# Design review: a nanobody against a Bacteroides AraC family transcriptional regulator

Target sequence: MKRYASHFLFLPGHGCLKQYVVEMDEGQGASRVFPLTEEVENTEWLPGVIVLLPFEEAHLGQETVGLSFDKCHNILTAVPPGIEEELPYLVPWLFSPFDFTTMQPGAGTQRKLLQ

Starting nanobody, numbered sequentially along the chain: EVQLVESGGGLVQPGRSLTLSCAASGFTIDNNLVGWYRQAPGKQRELVAAIHYTYTYYADSVKGRFTISRDNAKNSIYLQMNSLRPEDTALYYCAIEEVQDIYIPGKRNIVYWGQGTQVTVSS

Predicted complex (target, then binder):
């Protein structure tokens, strides 16, 4: 079990959750997402934005080609309905450094698939 | 220069197994995306299996029968093919997708292809 947290968790098509944890189970996808609190242990803090993206065959190796950060400025107060059912099919990508003034990637932003 | 050399193809009877190997040179596979594709005569090339870090993908037609793996120390990729069927007959290619760390919206990664190894499954 691995846990990652960042400044924001971006759910494409929905918005950003401030300081959420992504928990990875023994499966390939995410198992839970929940707020980072003082009581949460065994969590790696990674400055930037974590993006949950499908691990689909149609976009394998090109998984960020169609990615849009248009809704990243929409700060969500809770996990959108239905996201929990999708989590097992989503994998976490870290985007860093990130421009928190515009809520967009910057000229030097790198992407990294977390494992 | 990047070279990918496939081996392990051949003629086998249905129900038998083969292991395909792909040795890479001029490029370190590390945690880049690597995969196996196949193309049967008159058909489009299709992705069979891929691995990126610990994440794997398999086409529905091969799930439970094929296993992709890699050995970073040998800079090599493998495809274990069990319970082979006539419809698995194809030219099999390995491919390495060079994933650039810098994010450029809309940019596709560079893909390197091998020459292919023929797998024929017939009675």
């Amino acid at each position: 079990m691995k846990r990652y947290a960042s400044h924001f968790l971006f759910l494409p098509g929905h918005g950003c959750l401030k300081q959420y944890v992504v928990e990875m189970d023994e499966g390939q996808g995410a198992s839970r997402v929940f707020p980072l609190t003082e009581e949460v242990e065994n969590t790696e803090w990674l400055p930037g934005v974590i993006v949950l993206l499908p691990f689909e065959e149609a976009h394998l190796g090109q998984e960020t080609v169609g990615l849009s950060f248009d809704k990243c400025h929409n700060i969500l107060t809770a996990v959108p309905p239905g996201i929990e059912e999708e989590l097992p099919y989503l994998v976490p990508w870290l985007f860093s450094p990130f421009d928190f003034t515009t809520m967009q990637p910057g000229a030097g932003t790198q992407r990294k698939l977390l494992q | 220069e990047v070279q990918l050399v496939e081996s392990g193809g051949g003629l086998v009877q249905p129900g038998r197994s083969l292991t395909l190997s792909c040795a890479a040179s001029g490029f370190t596979i590390d945690n880049n995306l690597v995969g196996w594709y196949r193309q049967a005569p008159g058909k489009q090339r299709e992705l069979v299996a891929a691995i990126h870090y610990t994440y794997t993908y398999y086409a529905d037609s091969v799930k439970g029968r094929f296993t992709i793996s890699r050995d970073n120390a040998k800079n090599s990729i493998y495809l274990q093919m069990n319970s082979l069927r006539p419809e698995d007959t194809a030219l099999y290619y390995c491919a390495i997708e060079e994933v650039q760390d810098i994010y450029i919206p809309g940019k596709r990664n560079i893909v390197y292809w091998g020459q292919g190894t023929q797998v024929t499954v017939s009675s």

Every structure and binding effect described here was computed, and none was measured.

## CDR2 and the CDR3 backbone

The first candidate carried T56I in the binder's CDR2, where Thr56 only grazed target Phe55. The prediction for T56I was that binding went up, and it was kept. The Ile56 backbone hydrogen-bonded to target Gln28, although some packing against target Leu60 and Gly61 was lost elsewhere. Because the new bond used the main chain, isoleucine may have helped by positioning the loop.

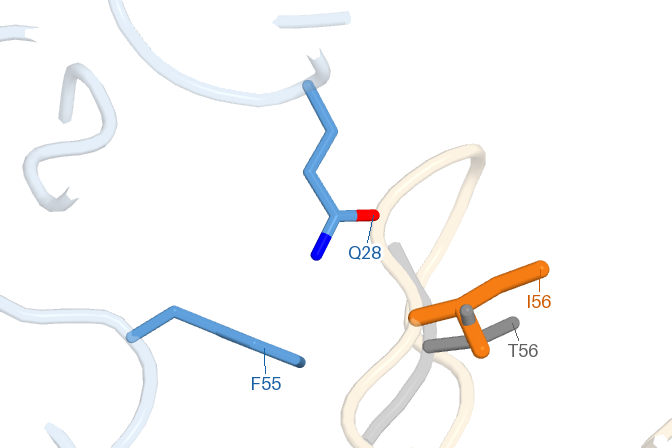
T56I beside target Gln28 and Phe55, with the old side chain gray, the new one orange and target residues blue. These views use one predicted model apiece and draw its polar contacts as dashes; the text goes by what most predictions agree on, which may be fewer bonds.

D101G changed a CDR3 aspartate that lay against target Gln110 and paired its backbone with that of target Arg111. With D101G included, the binder was expected to outbind the best design so far, and the substitution was carried forward. Gly101 gave up the Gln110 contact but kept the pairing, while binder Tyr53 gained a hydrogen bond and binder Val99 reached target Trp93. Glycine's flexibility may have let the loops settle more closely.

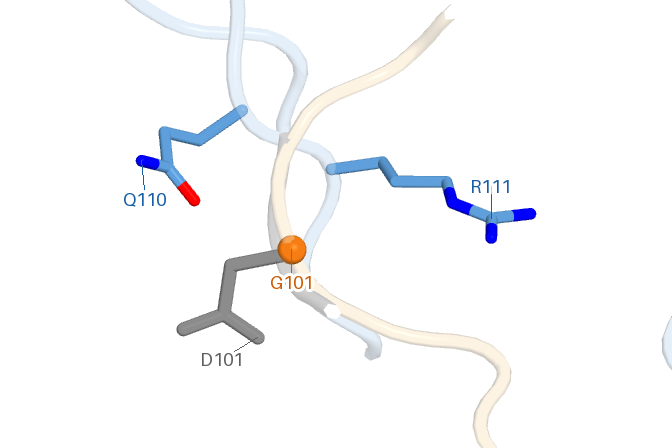
D101G with target Gln110 and Arg111.

## Along the target's C-terminal stretch

Y53L replaced a CDR2 tyrosine that touched target Leu113, Leu114 and Gln115 and hydrogen-bonded to the Leu113 backbone. Set against the best design so far, its predicted binding was far inferior. Leu53 still met Leu113 and Gln115, but lacked the hydrogen bond and the Leu114 contact, on which this version of the binder may have depended.

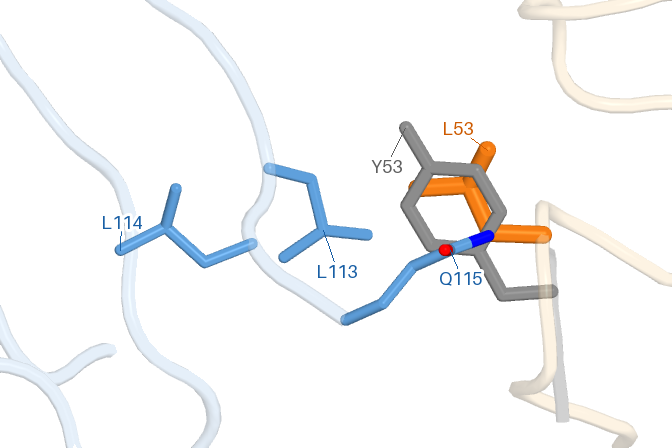
Y53L with target Leu113, Leu114 and Gln115.

I102L altered a CDR3 isoleucine that rested on target Gly108 and Gln110, its backbone bonded to the latter. The computed call was that binding stayed about flat, so the design was left as it was. Leu102 lost the Gln110 packing but retained the Gly108 contact and the bond, suggesting that either branching pattern fitted.

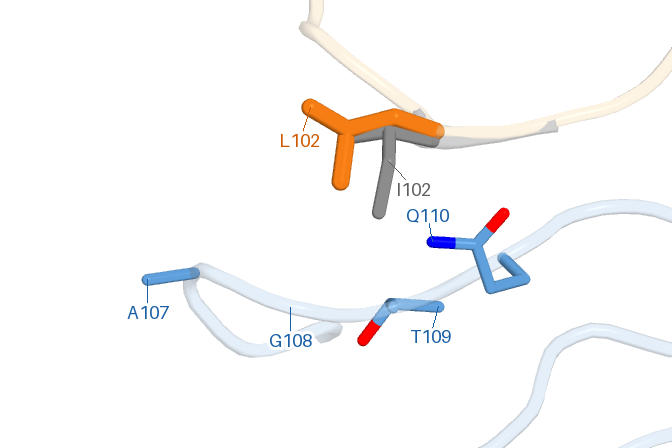
I102L with target Ala107, Gly108, Thr109 and Gln110.

Y103L replaced the CDR3 tyrosine lodged among target Phe69, Phe95, Pro105 and Arg111, its backbone paired with target Thr109. As long as Y103L was present, the binder was predicted to fall far short of the best design so far. Leu103 preserved the pairing but no longer reached Phe69 or Arg111. A broad aromatic ring probably filled this pocket better than leucine could.

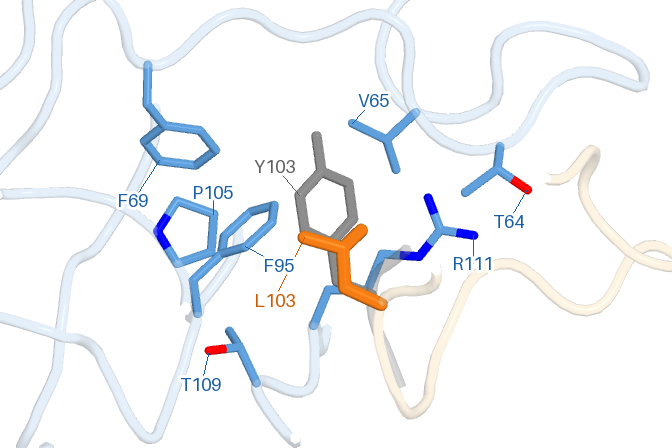
Y103L among target residues including Phe69, Phe95, Pro105 and Arg111.

Y53S put serine in place of the binder tyrosine lying along target Leu113, Leu114 and Gln115. Compared with the best design so far, its modelled binding was much weaker. Ser53 touched and hydrogen-bonded to Gln115 but left both leucines. The new polar contact apparently could not replace the lost hydrophobic packing and backbone bond.

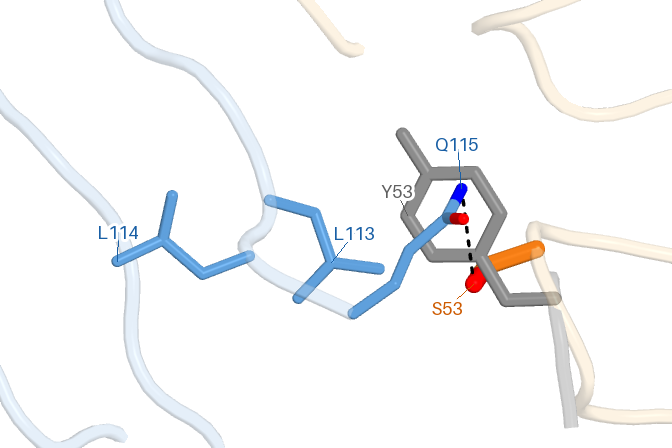
Y53S with target Leu113, Leu114 and Gln115.

## The target's Phe55 and Leu113 patch

H52I/I102L changed binder His52, which touched target Phe55 and Leu113, together with binder Ile102, beside target Gly108 and Gln110. Predicted binding went up, and both substitutions joined T56I and D101G. Ile52 met the same partners as histidine, Leu102 behaved as before, and binder Tyr57 gained a hydrogen bond to target Glu57. Binder Tyr53 lost its bond to target Leu113 and its contact with target Leu114. Since I102L alone had been neutral, H52I probably drove the gain by matching a nonpolar side chain to a nonpolar patch.

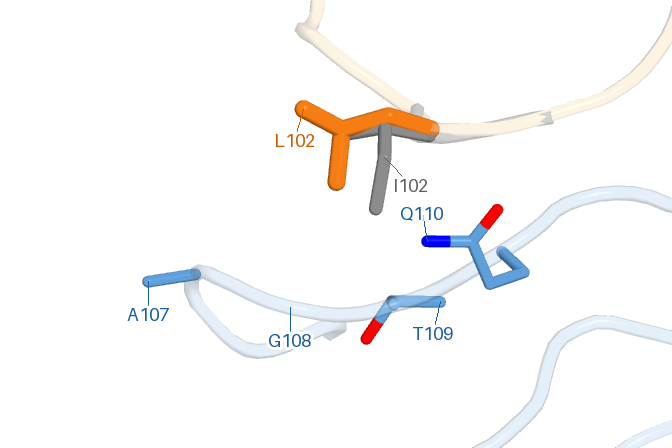
The I102L site of H52I/I102L, with target Ala107, Gly108, Thr109 and Gln110.

I52V shortened the binder isoleucine now resting on target Phe55 and Leu113. With valine there, the binder was expected to underperform the best design so far. Val52 reached both partners, but the backbone bonds from binder Ile56 to target Gln28 and from binder Val99 to target Arg111 gave way to others. The smaller side chain may have filled the patch less fully and let the loops shift.

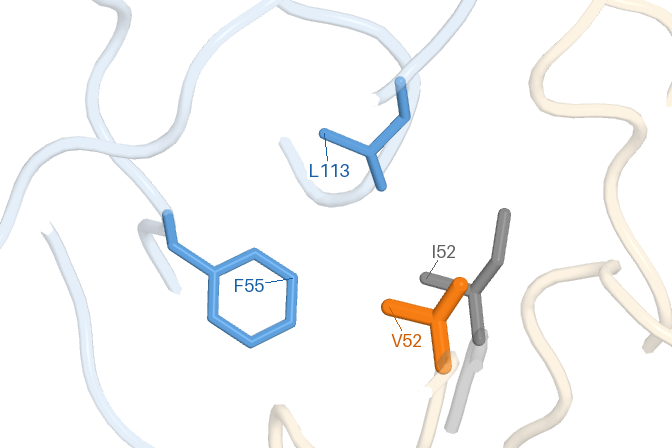
I52V with target Phe55 and Leu113.

## Across CDR2 and CDR3

I56A/Y103L changed binder Ile56, whose backbone bonded to target Gln28, and binder Tyr103, which occupied its pocket and by now also bonded to the target Leu67 backbone. Against the best design so far, predicted binding was far inferior. The nanobody docked differently, with Leu103 on target Lys18 and Ile75 and Ala56 lacking a stable partner. Losing the ring had been costly before, but the share due to I56A was unresolved.

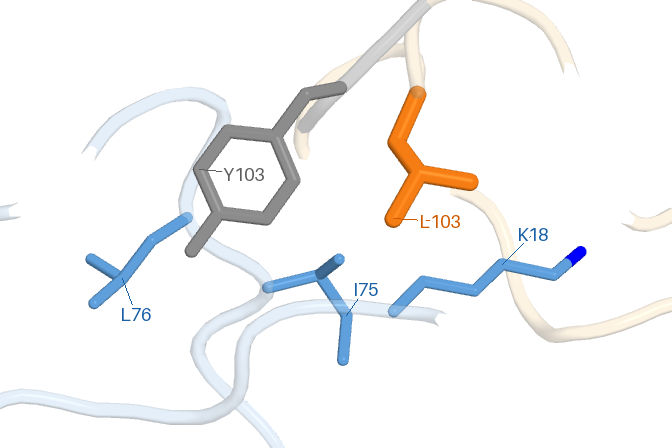
Y103L from I56A/Y103L near target Lys18, Ile75 and Leu76, with the old binder laid onto the new pose.

Y53L/E97D altered binder Tyr53, on target Leu113 and Gln115, and binder Glu97, against target Gly61. The computed call for the pair was that binding went down. Leu53 retained both contacts, whereas Asp97 only brushed target Leu60, and binder Tyr57 lost its bond to target Glu57. The shorter acid may have lacked reach, though this candidate could not separate the substitutions.

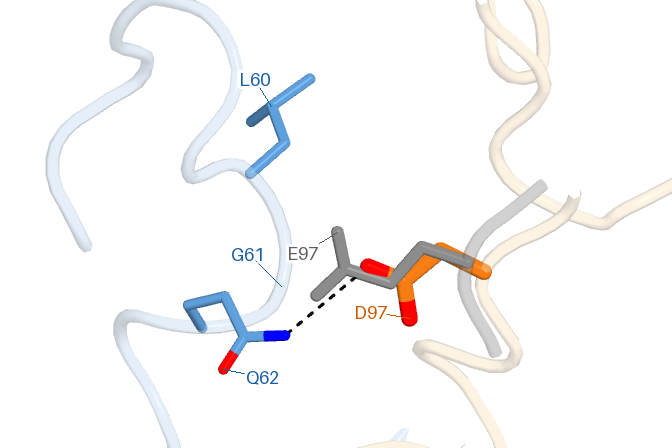
E97D from Y53L/E97D, with target Leu60, Gly61 and Gln62.

V99P replaced a CDR3 valine that touched target Gly61 and Trp93 and bonded through its backbone to target Arg111. With proline included, the binder was predicted to trail the best design so far by a wide margin. The complex could not be modelled reliably, so no contacts explained the result. Proline restricts the backbone and lacks an amide hydrogen, and either property could have disturbed the loop.

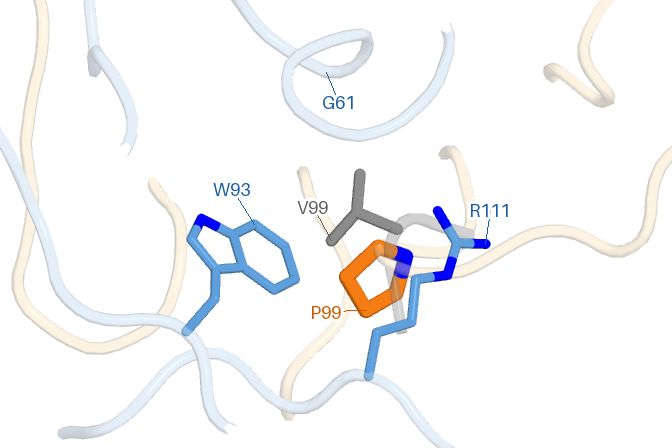
V99P laid onto the earlier design's pose, with target Gly61, Trp93 and Arg111.

I56H/Q100D changed binder Ile56, bonded to target Gln28, and binder Gln100, which lay on target Lys112 and bonded to the target Leu113 backbone. Its computed binding was far below that of the best design so far. The binder adopted another pose, in which neither new residue held a consistent contact. Either substitution could have been responsible.

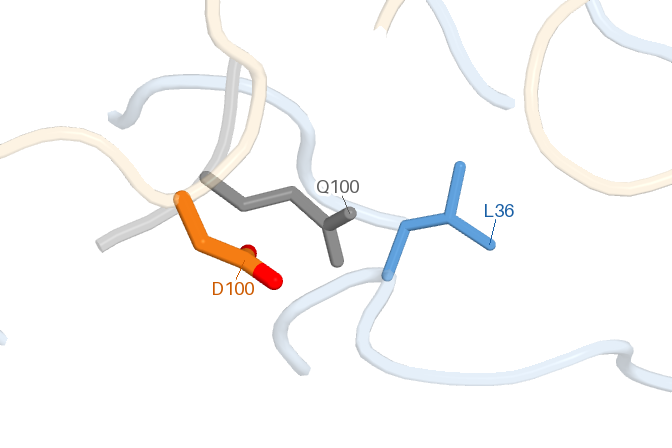
Q100D from I56H/Q100D near target Leu36, with the old binder laid onto the new pose.

## The CDR2 tyrosines

Y55L/I56Y replaced binder Tyr55, which nestled among target Met24, Gln28, Phe55, Val91 and Leu113 and bonded to the target Leu114 backbone, along with its Gln28-bonded neighbour Ile56. Predicted binding went sharply down. In a different pose, Leu55 met target Leu36, Val40, Thr43 and Trp45, while Tyr56 found no lasting partner. An anchor may have been lost, but the two effects were not separable.

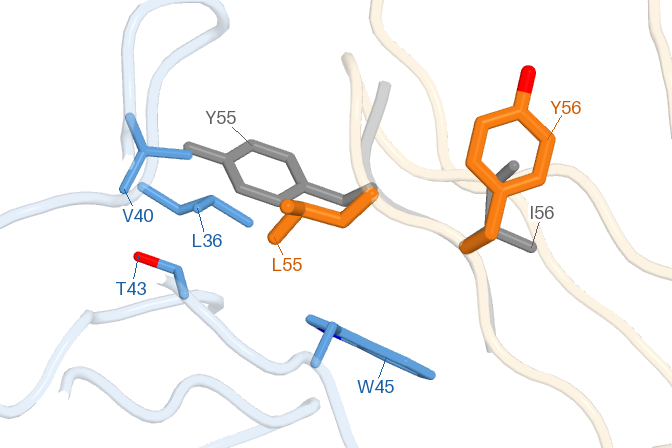
Y55L/I56Y near target Leu36, Val40, Thr43 and Trp45, with the old binder laid onto the new pose.

Y53L was next made alone in the design carrying Ile52 and Leu102, where binder Tyr53 touched only target Leu113 and Gln115. With this substitution, the binder was expected to track the best design so far closely, and tyrosine stayed. Leu53 kept both contacts. Unlike in the first Y53L candidate, there was no hydrogen bond or target Leu114 contact to lose, which probably explained the tolerance. The result also pointed to E97D as the likelier liability in Y53L/E97D.

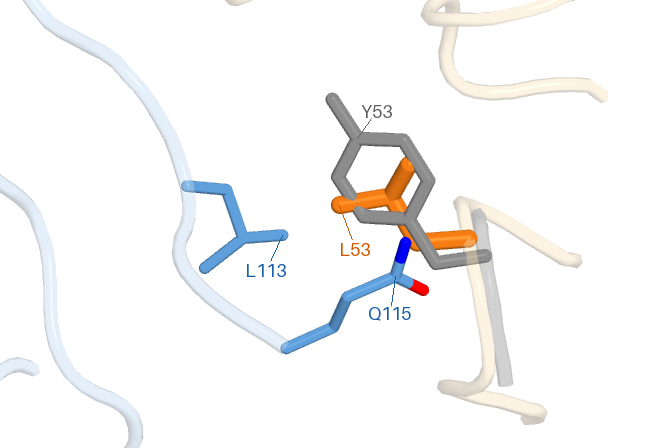
Y53L with target Leu113 and Gln115.

Y55M exchanged the binder tyrosine that spanned the site from target Met24 to Leu113 and bonded to target Leu114. Set against the best design so far, its modelled binding was far inferior. Met55 held on to target Phe55, Val91 and Leu113 but lost target Met24, Gln28 and the hydrogen bond. Hydrophobicity alone seemed insufficient where a rigid ring and a hydroxyl had been.

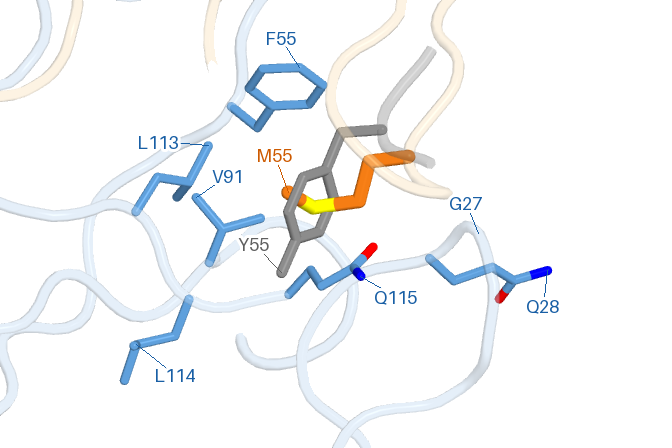
Y55M among target residues including Gln28, Phe55, Val91, Leu113 and Leu114.

## Around the target's Phe69 and Phe95 pocket

L102F/Y103S changed binder Leu102, beside target Gly108 and Gln110, and binder Tyr103, in the pocket lined by target Phe69 and Phe95. The prediction was a steep drop in binding. The nanobody moved, placing Phe102 on target Thr77 and Ala78 and Ser103 on target Ile75. An emptied pocket would fit the Y103L result, although L102F may also have contributed.

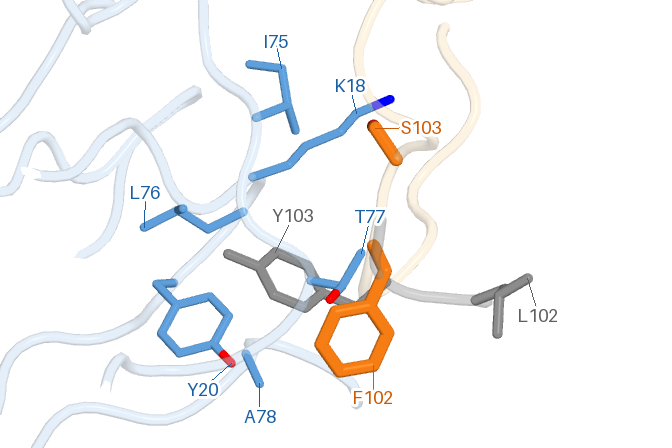
L102F/Y103S near target Ile75, Thr77 and Ala78, with the old binder laid onto the new pose.

Y103F/N109D altered binder Tyr103, bonded from its pocket to the target Leu67 backbone, and binder Asn109, bonded to target Arg111 and the target Gly61 backbone. As long as both were included, the binder was predicted to underperform the best design so far. Phe103 kept the pocket contacts but lost the Leu67 bond, while Asp109 formed a salt bridge with Arg111 but lost Gly61. Either missing bond may have mattered, and the new charge pair apparently did not compensate.

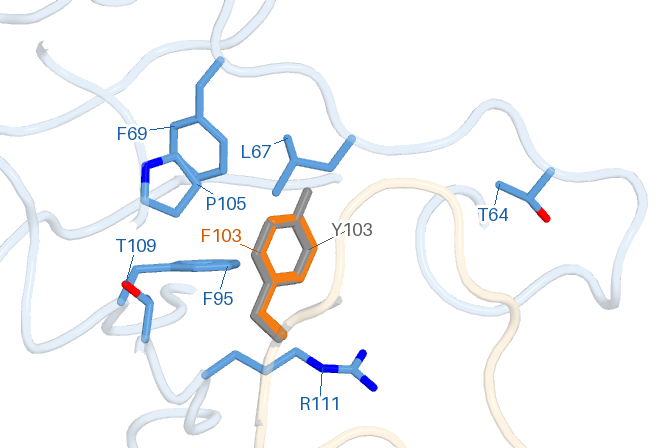
Y103F from Y103F/N109D, with target residues including Leu67, Phe69, Phe95 and Arg111.

I56L/L102R replaced binder Ile56, bonded to target Gln28, and binder Leu102, which touched target Gly108 and bonded to target Gln110. Compared with the best design so far, its computed binding was much poorer. The pose shifted, neither new residue engaged the target steadily, and contacts with target Glu57 and Leu60 were lost elsewhere. Altered branching at 56 or a long, charged side chain at 102 could each have contributed.

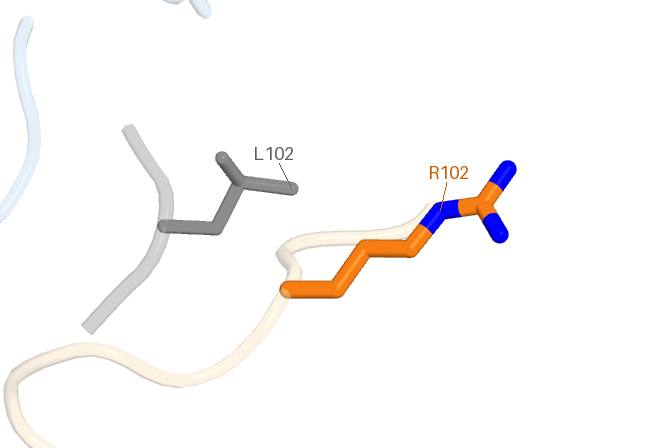
L102R from I56L/L102R, with the old binder laid onto the new pose and no target residue near enough to draw.

## The whole interface

The best design overall carried H52I/T56I/D101G/I102L. It was predicted to bind far better than the start, with a confidently modelled interface.

Final sequence: EVQLVESGGGLVQPGRSLTLSCAASGFTIDNNLVGWYRQAPGKQRELVAAIIYTYIYYADSVKGRFTISRDNAKNSIYLQMNSLRPEDTALYYCAIEEVQGLYIPGKRNIVYWGQGTQVTVSS

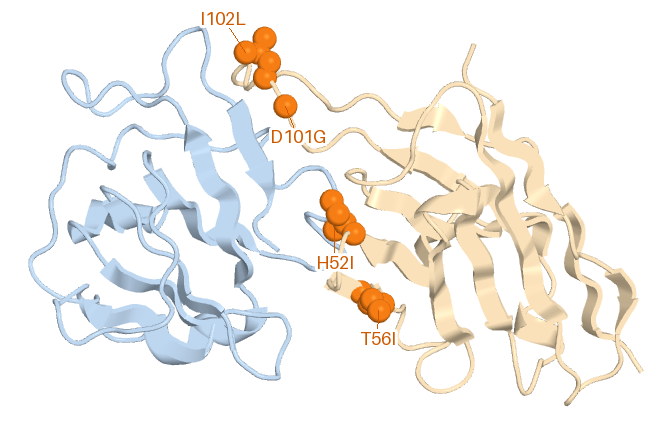
The final complex, with the target pale blue, the binder pale orange and side chains that differ from the start as orange spheres.

The predictions favored two aromatic anchors on the binder: Tyr55 against target Met24, Phe55, Val91 and Leu113, and Tyr103 against target Phe69, Phe95, Pro105 and Arg111. Each combined ring packing with hydrogen bonding to the target's backbone. In CDR2 they also preferred isoleucine at 52 over histidine or valine, and at 56 over threonine. Tyrosine was the safer choice at binder position 53, since leucine matched it only where it was not hydrogen-bonded.

In CDR3, they favored a backbone able to bond along target Thr109 to Arg111, with valine at binder position 99, glycine at 101 and leucine or isoleucine at 102. Binder Glu97, Gln100 and Asn109 seemed worth keeping, though each was changed only alongside another residue. The predictions argued most clearly against proline at 99, serine at 53 and a nonaromatic side chain at either anchor.